Mutations of a nanobody modelled against an IPExxxVDY family protein

The target was an IPExxxVDY family protein from Bacteroidota: MSKIVLSLEEDYDFVLIGISCHTKDYRLCWELNKILAVDLIRAENLEISKKNIVSSFSFYEFIDDANYIEYYLISNRGNSGYLVPEQKTMDFFLMIKGNISDNHTKNCIAKINSLSLVLTSFNVNPNQLKSKQNLLF

The starting nanobody, numbered sequentially like the target, was: QLQLVESGGGLVQAGGSMRLSCAASGSIGAWRIGWHRQAPGKQRELVAAIAFERTYYDDSVKGRFTISRDNTKNTVYLQMNSLKVEDTAVYYCARALPGSLDFAYWGQGTQVTVSS

Computed backbone of the complex, before any changes:
């Protein structure tokens, strides 16, 4: 009878940038807003419940309605584990949803890598992650 | 905690139209939100859902119902046109849990009654 929303719930058509950065989420957020000219704002933490364990991750968002682009900054380390455990060296992920070009993505990564507080950043293919379902919210 | 509150239900003649609202207590972003309905004695069923740039509709409502969202008002709408007696139900909105395919954060529901 009812078809659960299977076709809608596994859409991984977004850019995912892993960021290695040994600083507080709000400091990285401030620097990203400046260098990328966006306005990430703290929202309610992303909470993932698995096997009766609730993990909570810091979560920032910016919805650019004019350009049909959405930005999310999410911590990889939470109170009870990792958002993406197979990528433990990444402290944060910047997720960009929308129709953005490969050149735009490369420019974002270059800008992020220019920040002195960032050790490294790179594009992560979400389809290759075992934990990719955690990136659906 | 995210809270979702439904409104806009009531009594309507068959063939009429009605718009339901699902107001969120905070930003809905690209969250996966669905409208469900439950008629008396029936199981709750997903009617329509919206996730980022995609929409889903049950076959029984395609072409008659339209789901949409307004991020500036943190609200998801269900526009229901060409209503039928079979559409009579309590309508609920809910969010798919992060990292899951299950829906949660159910609102209180809003009654839609379609009279012939």

All structures and changes in binding described here were computed predictions, not experimental observations.

The first mutant was W31V+A96T+P98Y. W31 in CDR1 and P98 in CDR3 both lay against target F137, P98 also met target L46, and A96 made no lasting contact. Predicted binding was far weaker, and the starting design remained the current lead. No reliable complex emerged, possibly because shrinking the tryptophan and replacing the rigid proline disrupted packing around target F137.

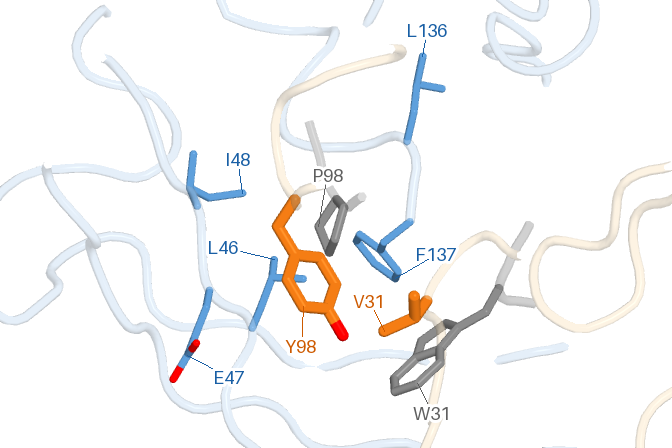
P98Y and W31V, with old side chains in gray, new ones in orange and target L46, E47, I48, L136 and F137 in blue. Each close-up shows one of several predicted models, with close polar atoms joined by dashes; the text counts only contacts that most of the models share.

L101E charged a CDR3 residue that had grazed target I4, L6, E10 and Q133. The mutant outperformed the start in silico and became the current lead. In a shifted pose, E101 rested on target L6 and hydrogen-bonded to target S7, while binder Y56 reached target I4. These firmer contacts may explain the gain.

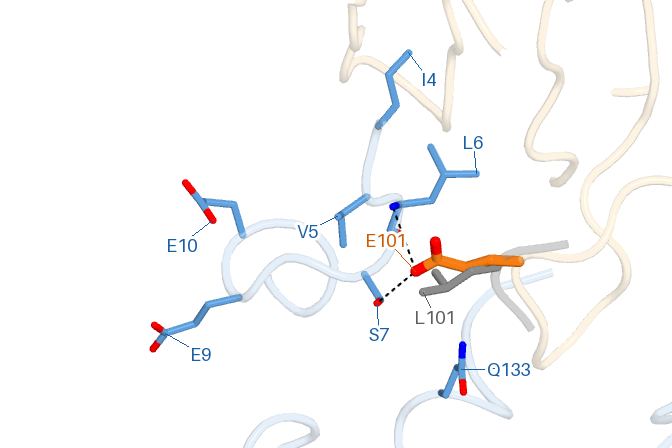
L101E near target I4, L6, S7, E10 and Q133.

R32I+Y56N+E101L altered all three CDRs. R32 had hydrogen-bonded to the backbone of target L136 and F137, Y56 had contacted target I4, L6 and D11, and E101 had met target L6 and S7. Predicted binding was stronger, and all three mutations were kept. The pose moved again, placing I32 on target V5 and F137 and L101 on target M1, V5 and L136, while N56 hydrogen-bonded to the backbone of target I4. Added hydrophobic packing plausibly outweighed losses such as the salt bridge from R54 to target D11, although no single mutation could be credited.

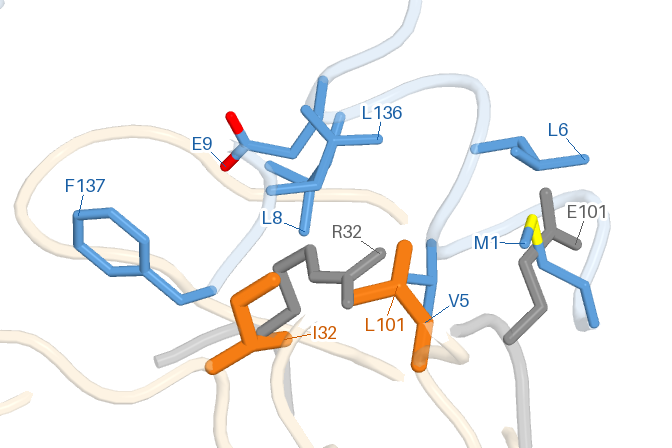
E101L and R32I with target M1, V5, L6, L136 and F137.

D102L replaced a CDR3 aspartate that only brushed target M1. Predicted binding was essentially unchanged, and D102 was retained. The leucine found no stable partner, and binder S27 lost its hydrogen bond to target E61. Position 102 apparently offered little hydrophobic surface to cover.

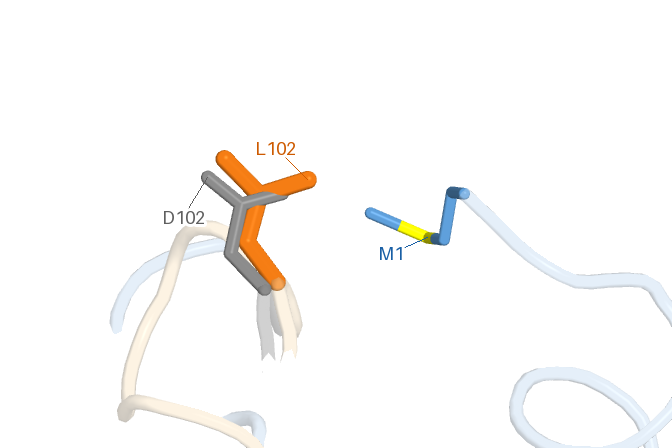
D102L beside target M1.

In G29L+F52H, the CDR1 glycine had skirted target E61, I63, E70 and Y72, and the CDR2 phenylalanine had lain against target I63, D65, Y68 and E70. The pair was expected to hurt binding severely. L29 met target I63 and H52 hydrogen-bonded to target E70, but the pose shifted and binder A30 lost contacts with target E61 and Y72. Bulk at position 29 may have displaced CDR1.

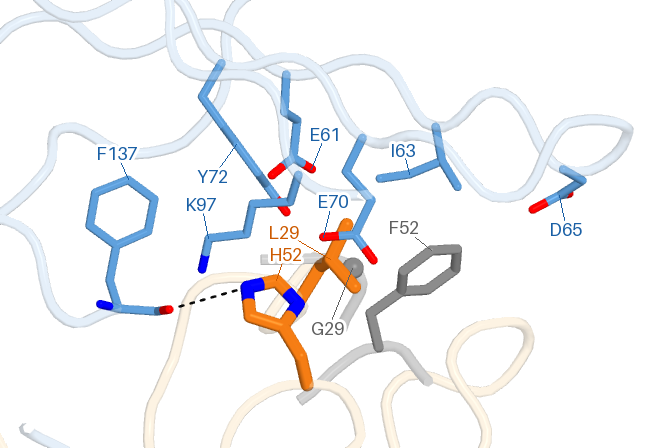
F52H and G29L with target E61, I63, D65, E70 and Y72.

F52H+N56F+D102G changed the same phenylalanine, the asparagine bonded to target I4 and the aspartate near target M1. By the model, this mutant was much less likely to bind. It could not be placed reliably, but histidine is less hydrophobic than phenylalanine, and F56 could not reproduce the asparagine's side-chain hydrogen bond. Either might have contributed.

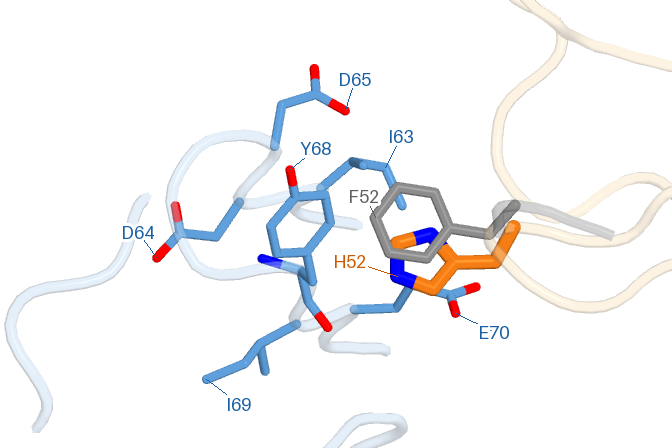
F52H overlaid on the earlier pose, with target I63, D65, Y68 and E70.

A49V enlarged a CDR2 residue in marginal contact with target I4, V5 and L8. It greatly underperformed the current lead in silico. The valine did pack against target I4 and L8, so the contacts did not explain the result; perhaps the site was too tight for a branched side chain.

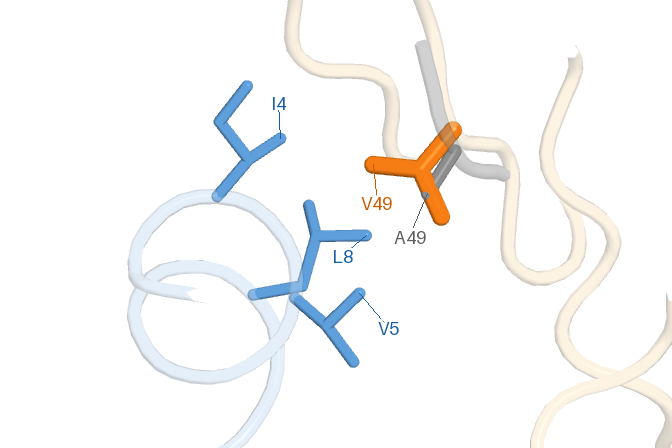
A49V next to target I4, V5 and L8.

In A30W+T55L, A30 had nestled among target F59, Y72 and F137, with a backbone hydrogen bond to target E61, while T55 had lightly touched target L8. The mutations were predicted to weaken binding sharply. No dependable pose was found, possibly because tryptophan could not fit the aromatic site that had held a methyl group.

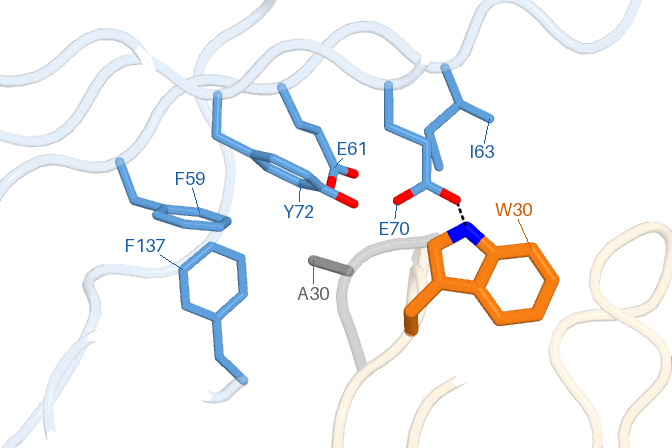
A30W among target F59, E61, Y72 and F137.

S27H+F52L replaced the CDR1 serine hydrogen-bonded to target E61 and the ring lying on target I63, D65, Y68 and E70. Predicted binding was much weaker, and the complex was poorly defined. Histidine may have been too large for the serine's role, or leucine a poor substitute for a flat ring.

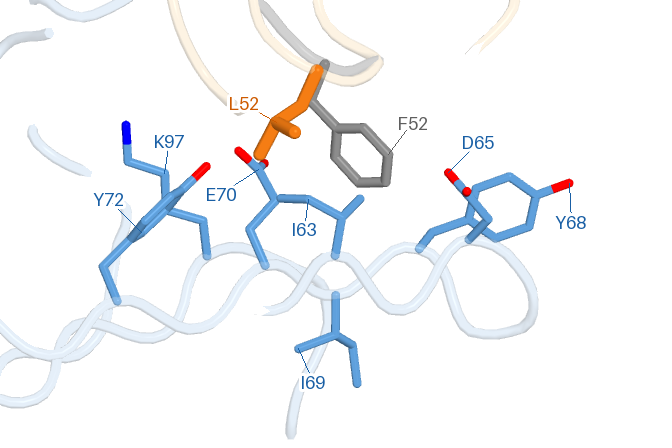
F52L overlaid on the earlier pose, with target I63, D65, Y68 and E70.

R54K+N56S lay within CDR2. R54 had formed salt bridges with target E9 and E70 but sat near the like-charged target K97, and N56 had engaged target I4. The pair was expected to help, and the mutant became the current lead. K54 paired instead with target D11 and D13. S56 kept the bond to the backbone of target I4, added one to target S7 and touched target L8. Binder W31 settled on target L46, F59 and F137, although A30, I32 and F52 gave up some contacts. Reduced repulsion and a closer fit at position 56 were both plausible causes.

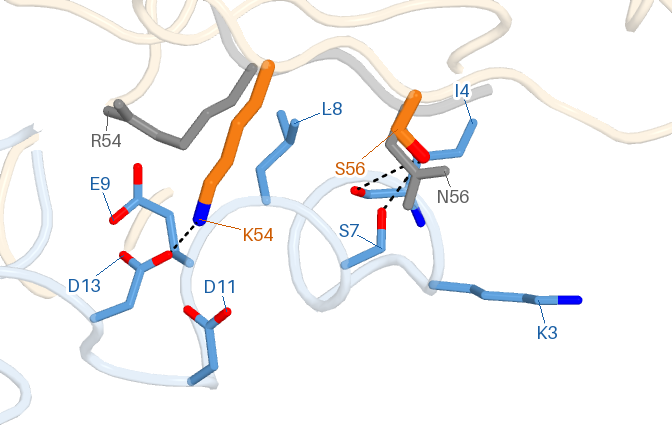
N56S and R54K with target I4, S7, L8, E9, D11 and D13.

In I50L+F52D+E53N, F52 had covered target Y68, I69 and E70, whereas I50 and E53 had only grazed target L8 and Y68, respectively. The mutant underperformed badly in silico and gave no trustworthy pose. One likely cause was the exchange of an aromatic ring for a negative charge beside target E70.

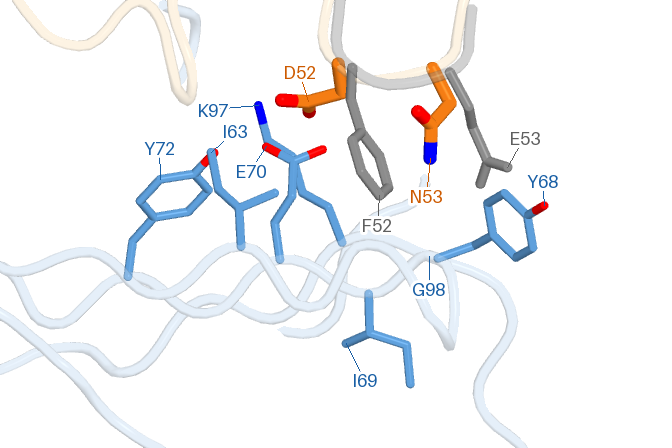
F52D and E53N overlaid on the earlier pose, with target Y68, I69 and E70.

S56Y restored the starting tyrosine where serine had contacted target I4, S7 and L8. This was predicted to weaken binding greatly. The ring still lay on target I4 and L8, and new contacts appeared elsewhere, but the serine's hydrogen bonds vanished and binder F52 left target I69. Hydrogen bonding therefore seemed more valuable here than bulk.

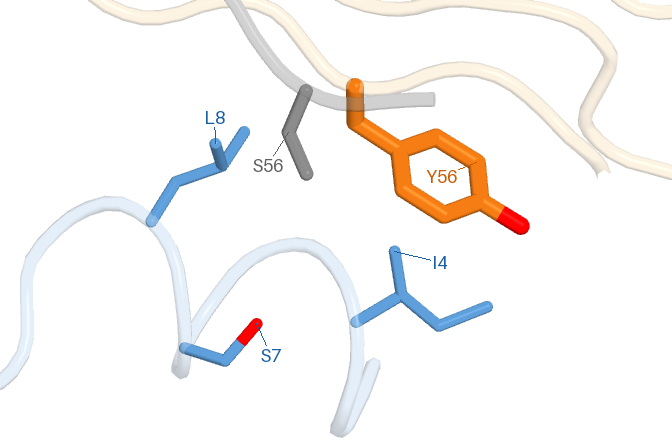
S56Y against target I4, S7 and L8.

E53R+P98F+S100D changed the proline resting on target L46 and F137, together with the peripheral E53, near target Y68, and S100, near target M1 and Q133. The model made this mutant far less likely to bind and left its position uncertain. As in the first mutant, an aromatic replacement for P98 may have distorted CDR3, though neither mutant isolated that change.

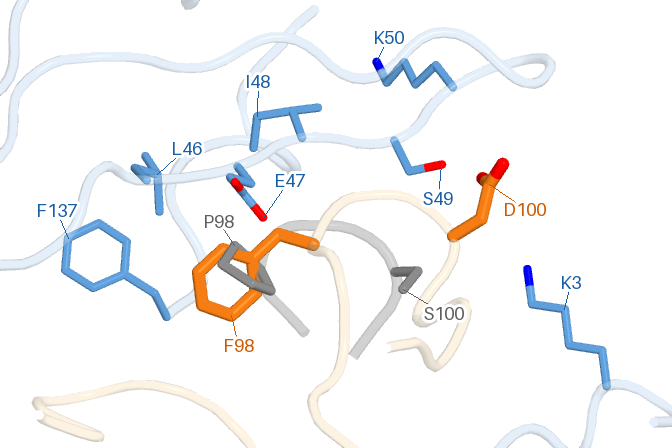
P98F and S100D with target L46, I48, K50 and F137.

I50F+S56D+Y57W replaced the serine bonded to target I4 and S7, along with I50 and Y57, which lay at the fringes of target L8 and I4. Predicted binding was far weaker. With no reliable pose, crowding and the cost of burying a charge beside these hydrophobic residues remained conjectures.

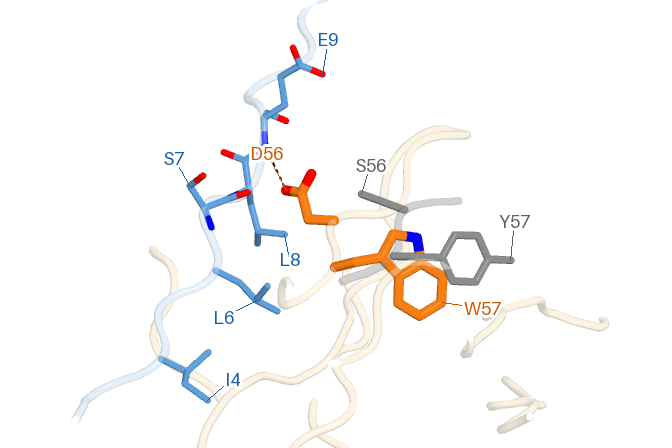
S56D and Y57W near target I4, S7 and L8.

G29R put a long, charged side chain where glycine had loosely approached target I63, E70 and Y72. It was expected to hurt binding greatly, even though R29 touched target I63 and formed a salt bridge with target D65. Binder F52 lost contact with target I69. Together with the mutant containing G29L, this suggested that the loop needed glycine's small size or backbone freedom.

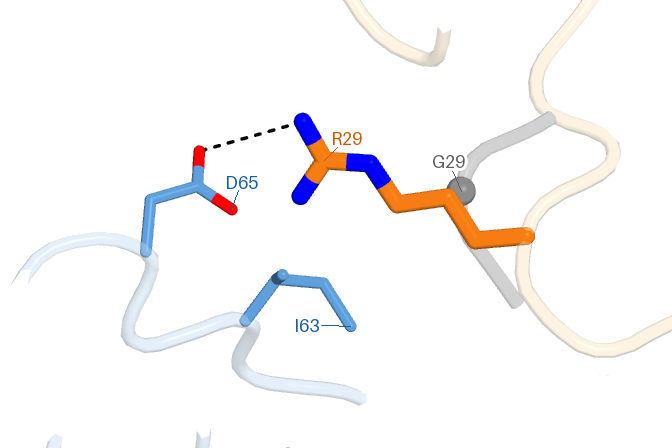
G29R beside target I63 and D65.

I33M changed a CDR1 residue with no persistent target contact. It was predicted to strengthen binding and was kept. Methionine made no steady contact either, so the contacts left the gain unexplained, although altered packing within the nanobody was one possibility.

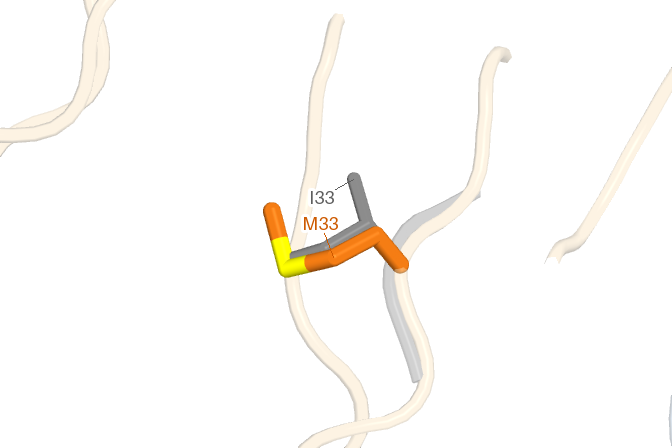
I33M, with no target residue close enough to be drawn.

This mutant was the best design overall and far outperformed the start in silico. With position 101 back at leucine, it differed from the start by R32I+I33M+R54K+Y56S: QLQLVESGGGLVQAGGSMRLSCAASGSIGAWIMGWHRQAPGKQRELVAAIAFEKTSYDDSVKGRFTISRDNTKNTVYLQMNSLKVEDTAVYYCARALPGSLDFAYWGQGTQVTVSS

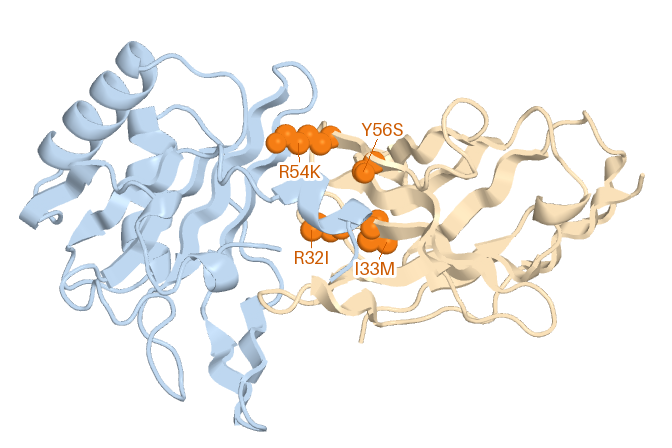
The final complex, with the target in pale blue, the binder in pale orange and side chains that differ from the start as orange spheres.

The predictions favored a binder that covered two hydrophobic regions of the target. Binder A30, W31, I32 and P98 occupied the patch formed by target L46, F59, Y72 and F137, while binder L46, A51, L101 and F103 lined target M1, I4, V5 and L8. Leucine was not the only option at position 101, since glutamate had done better in the starting background. An aromatic F52 lay across target Y68 to E70, and every mutant that replaced it was predicted to bind far more weakly, although each carried other mutations.

The favored polar residues were a small hydrogen-bonding serine at 56, facing target I4 and S7, and, introduced with it, a lysine at 54 near the acidic target D13. Binder S27 bonded to target E61, framework R69 to target E70, and the G99 backbone to target Q133 and L136, with methionine preferred away from the interface at 33. The predictions argued directly against larger residues at 29, 49 and 56 and, from combined mutations only, against bulky rings at 30 and 98. An added salt bridge or hydrophobic contact was not in itself enough to strengthen predicted binding.